The target is a kinesin light chain from an unclassified Pseudogymnoascus fungus, and the sequence used here may cover just one of its domains. The site is almost entirely helical, mixing nonpolar side chains with polar and charged ones.

Target sequence: MANLAATWSQQGRYNKAEQLELQVLDLQKSVLGEKHPDTILAMANLAATYFVQQRYNEAEKLGVDVLSLYQEVLGDKHPDTISAREILMATYKKLGRYDEAKKLESQS

The binder is a nanobody, and its starting sequence is: QVQLVESGGALVQPGGSLRLSCAASGFIFGILTMRWYRQAPGKEREWVAGMFGLAGFPSYEDSVKGRFTISRDDARNTVYLQMNSLKPEDTAVYYCNVHNGRDYWGQGTQVTVSS

Here is the predicted structure of the unmutated complex.
Amino acid sequence: MANLAATWSQQGRYNKAEQLELQVLDLQKSVLGEKHPDTILAMANLAATYFVQQRYNEAEKLGVDVLSLYQEVLGDKHPDTISAREILMATYKKLGRYDEAKKLESQS
Amino acid sequence: QVQLVESGGALVQPGGSLRLSCAASGFIFGILTMRWYRQAPGKEREWVAGMFGLAGFPSYEDSVKGRFTISRDDARNTVYLQMNSLKPEDTAVYYCNVHNGRDYWGQGTQVTVSS
């Protein structure tokens, strides 16, 4: 009983976070452009929210773009690029795509 | 508006442990990426660890992997850095960081590792 109620409360927070993150992303794309680090961060935050909502396919699609953009803009050693790789690796594991997760780890 | 207060810094011997805290206020905790940075004397501020987004994915700079652990207590609006197996090169002022349209920093807490 308590675990079910806690799950419902967390889902509400995740849905509110998603709504805010979509608004932030849309604004930052229009004001700063798609390659701006703050725009990429907004995409990364949204990917992480999809992950906790267990929407792993959506998290994967966005996470691929996030990692590619961070690698291009900030390089492989940047903290944000490292974080983006971790999110994508975790997403592949949840999807059962272990070879892709391992390949991503070996490229670091 | 957004306020970050670090605490827990102390003088410790090599091999020792410390836990740093960063109490946050002025925003909805857990939505934003929270990070630890450090600045040693005469050096630039460098990233140490991060807790990314709502999912709280931890990430670490290579030199602290396996020794430092970042964690979060949403009920207390607090991020922690557990530092084990401390080395003299870990001596620095440690800063908490949050990004919400701009970077927010605390005032820092001094960690000194010396025999």

Residues are numbered sequentially along each chain, not by an antibody scheme. All structures and changes in binding described here are computational predictions, not measurements.

At the start, the binder's CDR2 loop lies along the target helices. R35 in CDR1 forms a salt bridge with target D80, H99 in CDR3 hydrogen-bonds to target D38, and framework W47 rests on target P79 and I82. Every mutation is in the binder, and each mutant is made from and compared with the running best, initially the starting design.

## Mutant 1: F52I + P58G

In CDR2, F52 lies against target L41, A44, A48, S83 and I87, while P58 only grazes target E86. What does F52I + P58G do?

The modelled interface improves, and this mutant becomes the running best. I52 keeps target A44, S83 and I87, and G58 makes no lasting contact. Binder T33 gains a hydrogen bond to target N45, as does the F29 backbone to target R13. A smaller hydrophobe and a more flexible backbone may let the loops settle, though neither mutation can be credited alone.

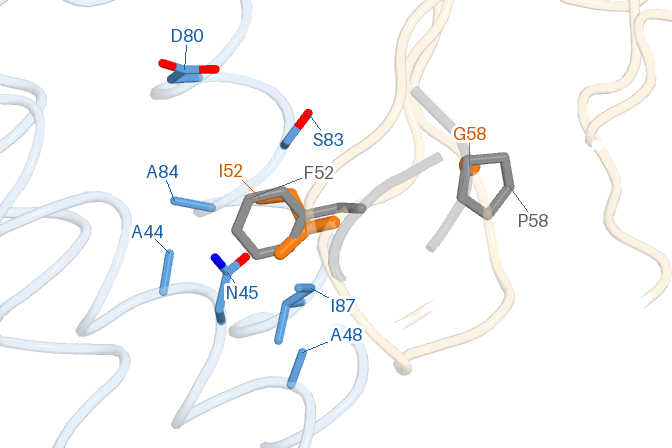
F52I + P58G near target A44, S83 and I87, with old side chains in gray, new ones in orange and target residues in blue. Here and below, any dashes link polar atoms that lie close in one sampled model; the text follows the consensus of the predictions, so the two can differ.

## Mutant 2: T33R

T33, in CDR1, hydrogen-bonds to target N45. How does the long, positively charged replacement in T33R fare?

It is computed to be strongly unfavorable and is not kept. R33 touches target L41, hydrogen-bonds to Y70 and forms a salt bridge with D80. However, the binder shifts, and its F29 and I31 lose contacts with target R13, A17 and E21. In this setting, accommodating arginine seems to cost more than its new bonds return.

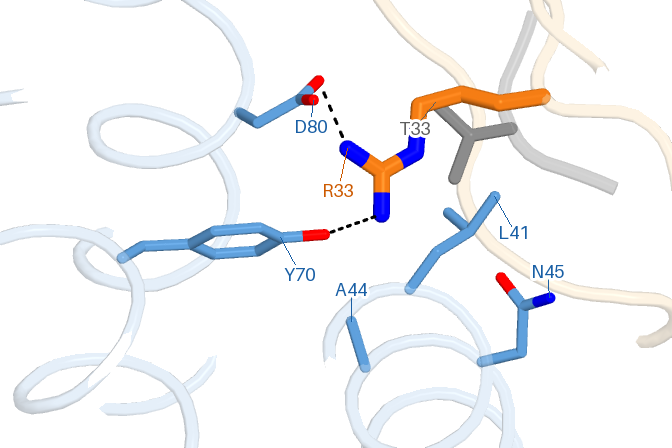
T33R with target L41, N45, Y70 and D80.

## Mutant 3: L32Q

L32, also in CDR1, just brushes target N45. What follows when L32Q makes it polar?

The modelled interface improves, so L32Q is carried forward. Q32 has no stable contact with the target, and binder F29 and A55 actually lose some. The contacts do not explain the gain, although glutamine may suit a poorly buried position better than leucine.

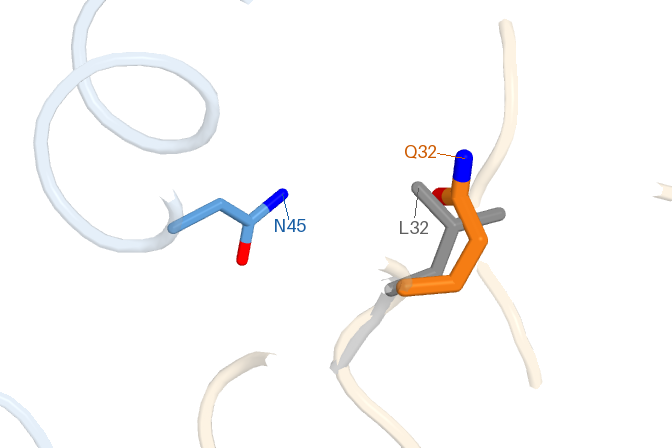
L32Q beside target N45.

## Mutant 4: L54F + A55Y

In CDR2, L54 sits against target Y14 and T49, and A55 lightly touches target A48, V52 and I87. What comes of adding two aromatic rings with L54F + A55Y?

The modelled interface deteriorates sharply, and the running best stands. F54 meets target Y14, A17 and V52. Y55 covers target F51, I87 and A90 and hydrogen-bonds to the E86 backbone, while binder F57 loses target F51, E86 and I87. Tyrosine appears to displace a neighbor from surface already occupied, though F54 may share the blame.

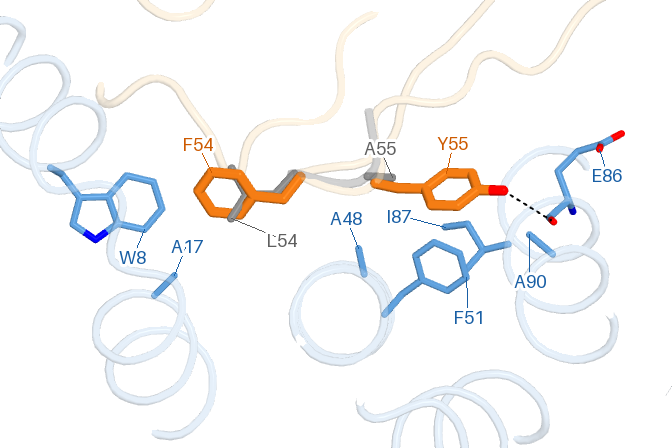
L54F + A55Y with target A17, F51, E86, I87 and A90.

## Mutant 5: T33S + F57I

T33 touches target L41 and hydrogen-bonds to N45, while F57 in CDR2 covers target F51, E86, I87 and A90. What happens when T33S + F57I shrinks both?

The pair is computed to be favorable and joins the running best. S33 keeps the hydrogen bond, and I57 keeps all of the ring's partners. Binder A55 now packs against target A48, and binder S59 against target I82. Less bulk may allow a closer fit, but the two mutations' shares cannot be separated.

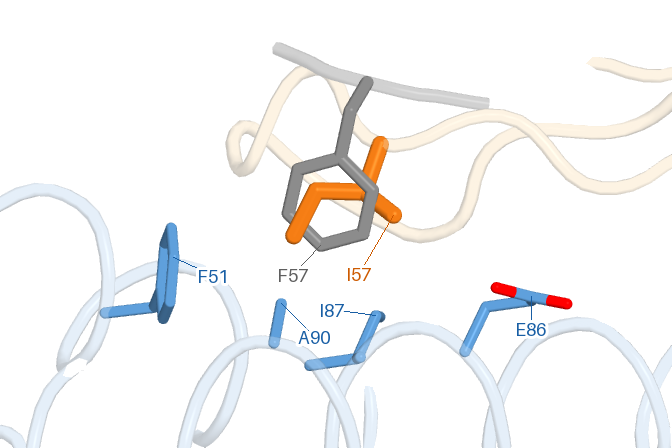
F57I against target F51, E86, I87 and A90.

## Mutant 6: L54W

L54 now rests on target Y14 and V52. How does the much larger side chain of L54W compare?

The modelled interface deteriorates, so leucine stays. W54 retains both partners and adds target A17. The contacts alone do not account for the loss, but a broad, rigid ring may fit this spot less comfortably than leucine.

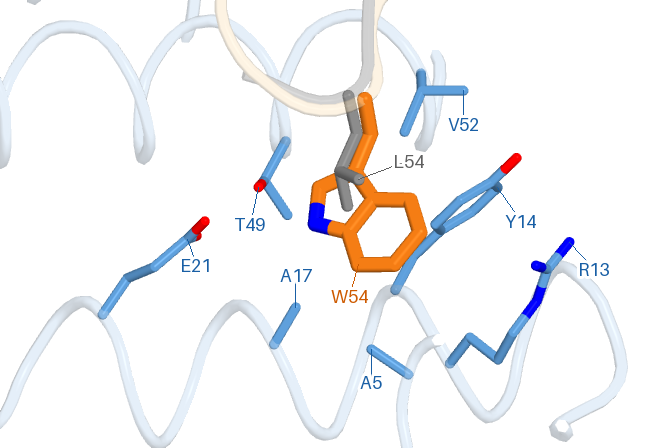
L54W among target Y14, A17 and V52.

## Mutant 7: G58R + G101S

G58 is at the edge of contact with target E86, as is G101, in CDR3, with target D38. What is the effect of G58R + G101S?

This mutant is computed to be highly unfavorable and is set aside. Both new residues remain marginal, and R58 forms no salt bridge. Binder S33 loses its bond to target N45, I52 loses target A44, and I57 loses target E86. One or both glycines may permit a loop shape that those contacts need.

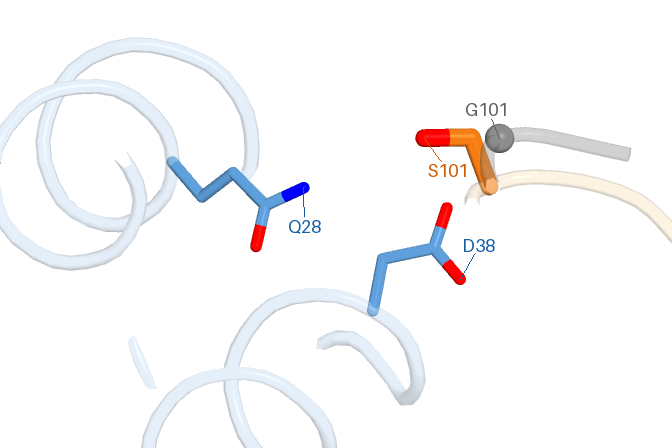
G101S near target Q28 and D38.

## Mutant 8: S33P + G101F

S33 hydrogen-bonds to target N45, and G101 skims target D38. What results from the nonpolar substitutions S33P + G101F?

The modelled interface deteriorates, and neither mutation is kept. P33 leans on target L41 but has no hydroxyl to bond with N45, and F101 finds no consistent partner. The lost bond and an unused hydrophobic ring could each contribute.

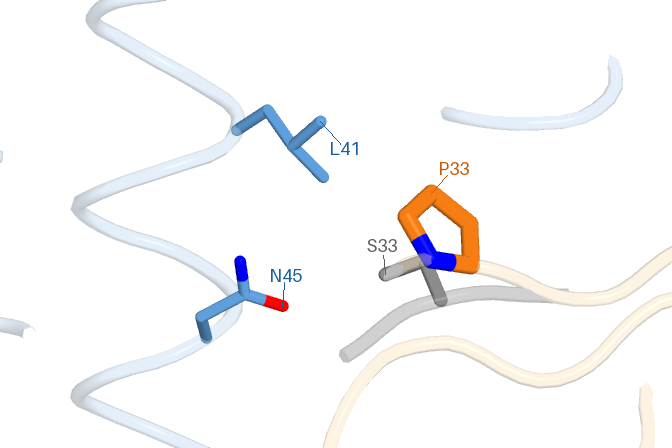
S33P beside target L41 and N45.

## Mutant 9: Q32R

Q32 makes only slight contact with target N45. What does a positive charge do in Q32R?

The modelled interface scores about the same, so the running best keeps glutamine. R32 packs against target N45 and forms a salt bridge with E21. That pairing may gain little over the water it replaces, especially if it stays partly exposed.

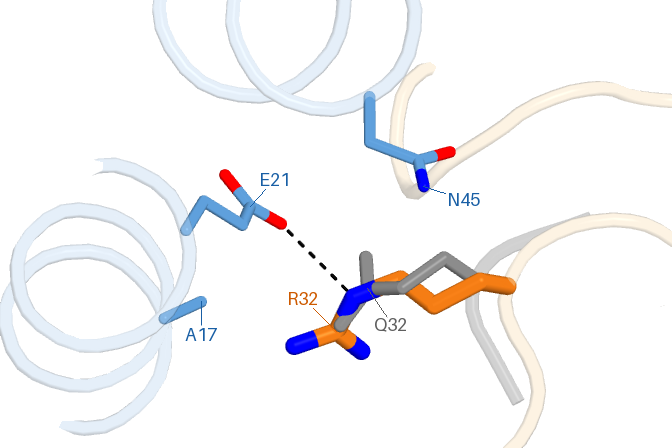
Q32R with target A17, E21 and N45.

## Mutant 10: I57N + G101Q

I57 covers target F51, E86, I87 and A90, while G101 hardly reaches target D38. How do two amide side chains behave in I57N + G101Q?

The modelled interface deteriorates greatly, and the mutant is dropped. N57 only skirts target E86 and K93, and Q101 hydrogen-bonds to target Q28. The binder moves, giving up contacts with target A44, N45 and A48. Losing nonpolar cover at position 57 is a likely cause, though Q101 may also encourage the shift.

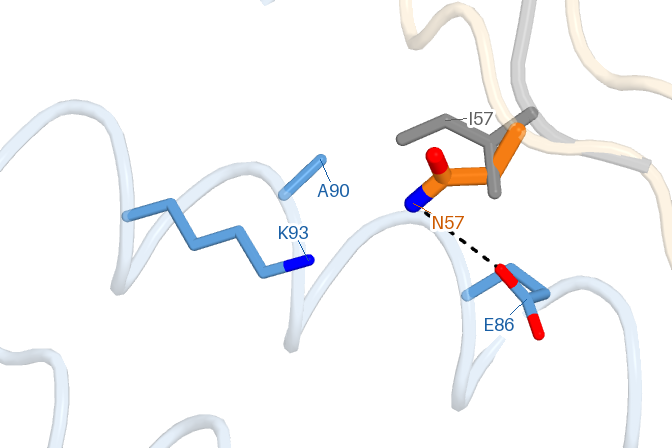
I57N near target E86, A90 and K93, with the old binder superimposed on the new pose.

## Mutant 11: A55G + I57D

A55 touches target A48, and I57 lies on target F51, E86, I87 and A90. What does A55G + I57D do to this stretch of CDR2?

It is computed to be very unfavorable, leaving the running best unchanged. No reliable binding arrangement is predicted, so new contacts cannot be assigned. Glycine removes a packing methyl group, and aspartate would bring negative charge onto a nonpolar patch beside target E86. Either could hurt.

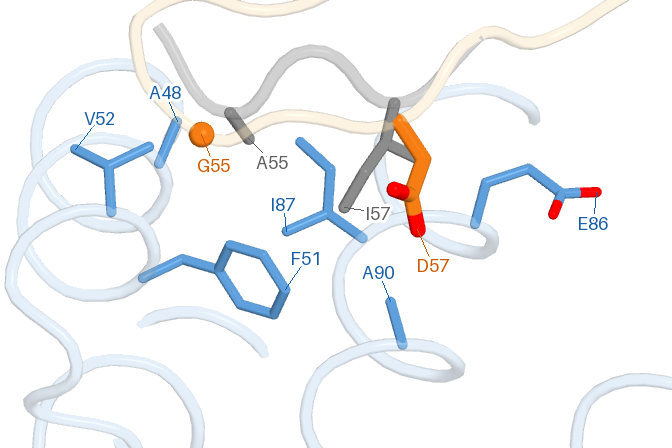
A55G + I57D, overlaid on the earlier pose, with target A48, F51, E86 and I87.

## Mutant 12: I52V + L54P

I52 contacts target A44, S83, A84 and I87, and L54 contacts target Y14 and V52. How does the more compact I52V + L54P fare?

The modelled interface deteriorates, and both mutations are discarded. The valine holds target A44 and S83 but loses A84 and I87. P54 adds target A48 and T49 to leucine's partners. Valine may underfill its space, or proline may constrain the loop awkwardly.

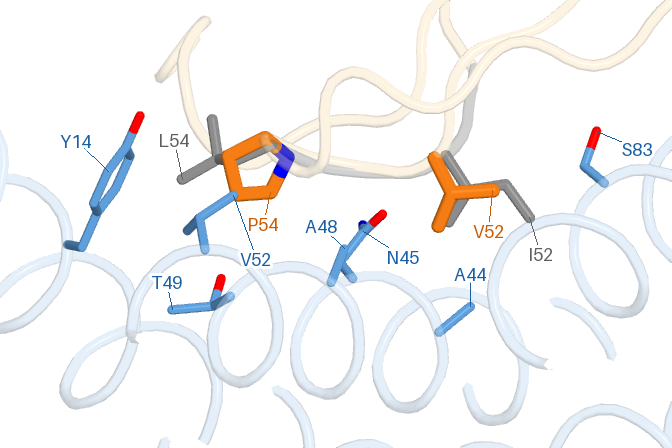
I52V + L54P with target Y14, A44, A48, T49 and S83.

## Mutant 13: G53D + G58A

In CDR2, G53 passes close to target N45 and A48, and G58 close to target E86. What happens when G53D + G58A gives each a side chain?

The result is computed to be strongly unfavorable, and both glycines remain. The binder repositions, with D53 grazing target Q10 and A58 still only near E86. Contacts with target A44, N45 and A48 are lost. Position 53 may lack room for a side chain, though alanine could also alter the loop.

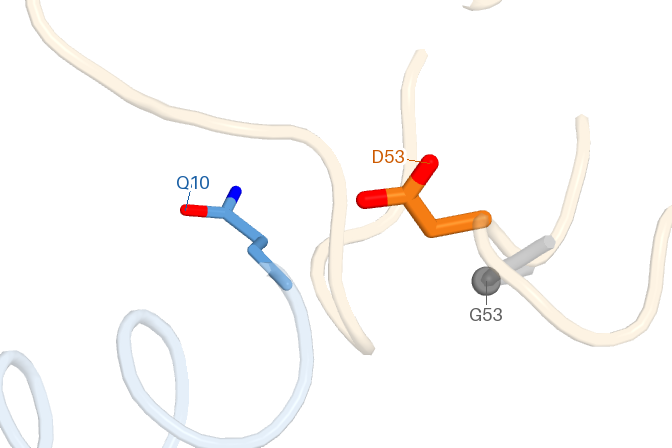
G53D near target Q10, with the old binder superimposed on the new pose.

## Mutant 14: I52D + G58Y

I52 nestles among target A44, S83, A84 and I87, whereas G58 scarcely meets target E86. What follows from I52D + G58Y?

The modelled interface deteriorates severely, and the running best is retained. The prediction settles on no trustworthy placement for the binder. Burying aspartate among mostly nonpolar residues is probably costly, and tyrosine may add a separate problem by restricting the backbone.

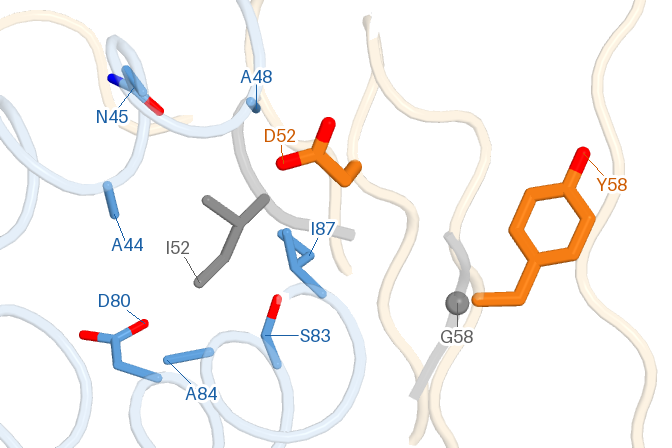
I52D + G58Y with target A44, D80, S83 and I87.

## Mutant 15: I52R + I57V

I52 packs against target A44, S83, A84 and I87, and I57 against target F51, E86, I87 and A90. What does I52R + I57V produce?

This pair is computed to be highly unfavorable and is not adopted. The binder's position is too uncertain to read contacts from. Valine is a modest change, so the long, charged arginine in a snug space is the likelier cause, although it is not tested alone.

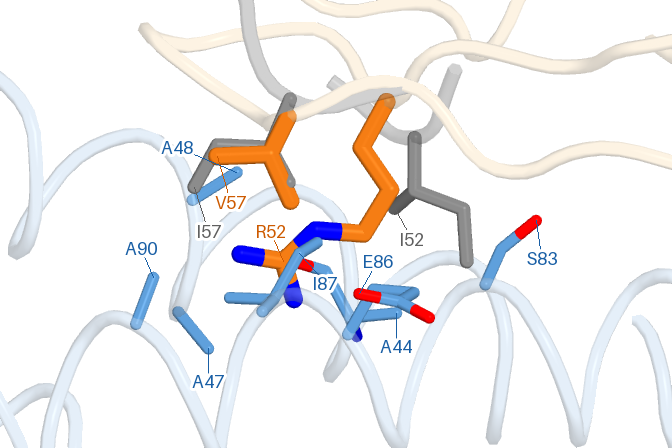
I52R + I57V, overlaid on the earlier pose, with target A44, S83, I87 and A90.

## Mutant 16: S33R

S33 hydrogen-bonds to target N45. With Q32 and I57 now in the binder, how does S33R compare?

The modelled interface improves, making this mutant the running best. R33 lies along target L41 and forms a salt bridge with D80. Binder Q32 gains target L41 and a backbone hydrogen bond to N45, although some contacts lapse, including binder H99's bond to target D38.

Arginine here was computed to be strongly unfavorable in mutant 2, where the binder shifted. The intervening L32Q and F57I, singly or together, may let it reach target D80 without that disruption.

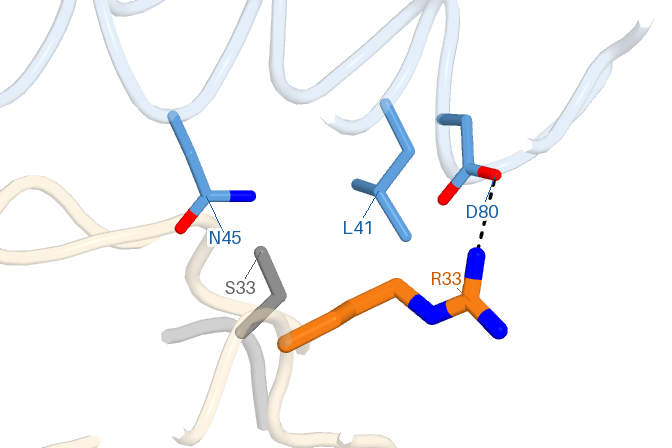
S33R with target L41, N45 and D80.

## Mutant 17: R35K + G53W

R35 forms a salt bridge with target D80, and G53 lightly touches target N45 and A48. What is the effect of R35K + G53W?

The modelled interface deteriorates steeply, so neither mutation is carried forward. K35 preserves the salt bridge, while W53 has no persistent target contact. Binder Q32 loses target L41 and N45, and R33 loses its packing against target D80. Tryptophan may disturb the adjacent CDR1, though lysine could also be a poorer partner for the aspartate.

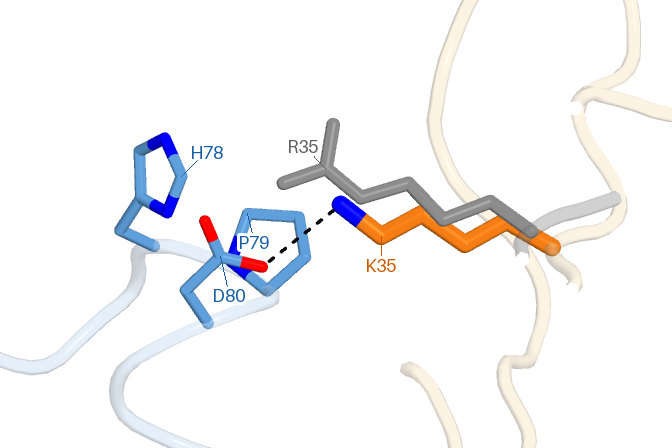
R35K beside target H78, P79 and D80.

## Mutant 18: I52R + I57D

I52 now touches target L41, A44, N45, D80 and S83, and I57 still covers target F51, E86, I87 and A90. What do the opposite charges of I52R + I57D do?

They are computed to be very unfavorable, and the running best holds. No dependable complex emerges. Despite the nearby target D80, the likely explanation is that charged groups substitute poorly for nonpolar packing at one or both positions.

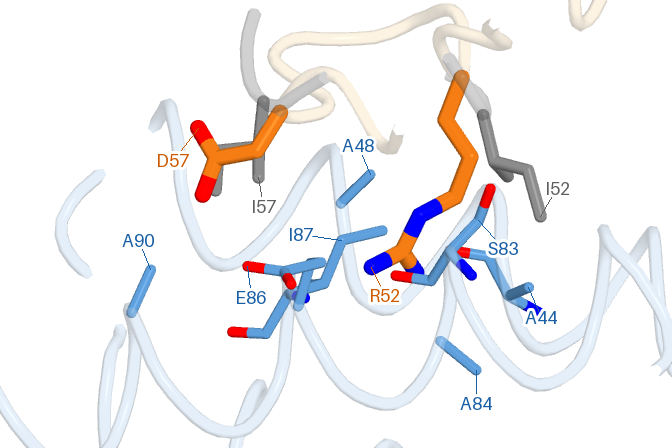
I52R + I57D, overlaid on the earlier pose, with target A44, S83, E86 and I87.

## What this target wants

The best design overall is mutant 16, carrying L32Q + T33R + F52I + F57I + P58G. Its modelled interface is confidently predicted and greatly improved over the start.

Final sequence: QVQLVESGGALVQPGGSLRLSCAASGFIFGIQRMRWYRQAPGKEREWVAGMIGLAGIGSYEDSVKGRFTISRDDARNTVYLQMNSLKPEDTAVYYCNVHNGRDYWGQGTQVTVSS

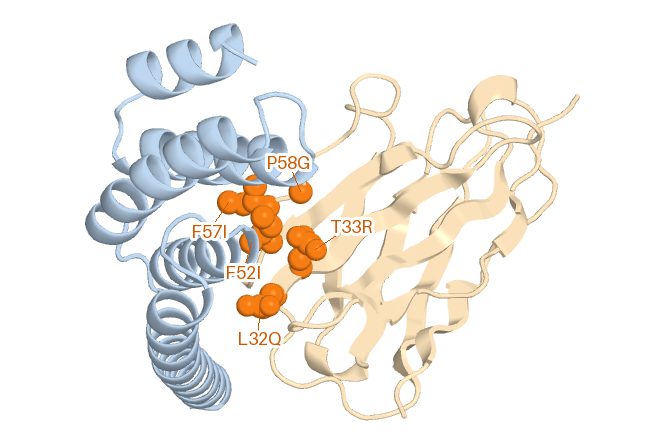
The final complex, with the target in pale blue, the binder in pale orange and side chains that differ from the start as orange spheres.

The predictions favor a CDR2 of modestly sized nonpolar residues. Binder I52 fits by target L41, A44 and S83, and I57 covers target F51, I87 and A90. Binder L54 meets target Y14, while A55 tucks against target A48 and F51. Glycine is preferred at binder positions 53, 58 and 101, though its replacements were all tested alongside other mutations.

Around this core, the predictions favor polar partners. Binder R33 and R35 both pair with target D80, although R33 helps only in the later background. Position 32 accepts glutamine or arginine, and the Q32 backbone bonds to target N45. Binder S59 hydrogen-bonds to target S83. The framework adds W47 against target P79 and I82, plus salt bridges from K65 to target E86 and from D74 to target R13.

The predictions disfavor mutants with charged or polar residues at binder positions 52 and 57, or with aromatic bulk at 53 to 55. Extra contacts alone do not ensure a better modelled interface, and a new side chain seems to help most when it fits the neighbors already in place.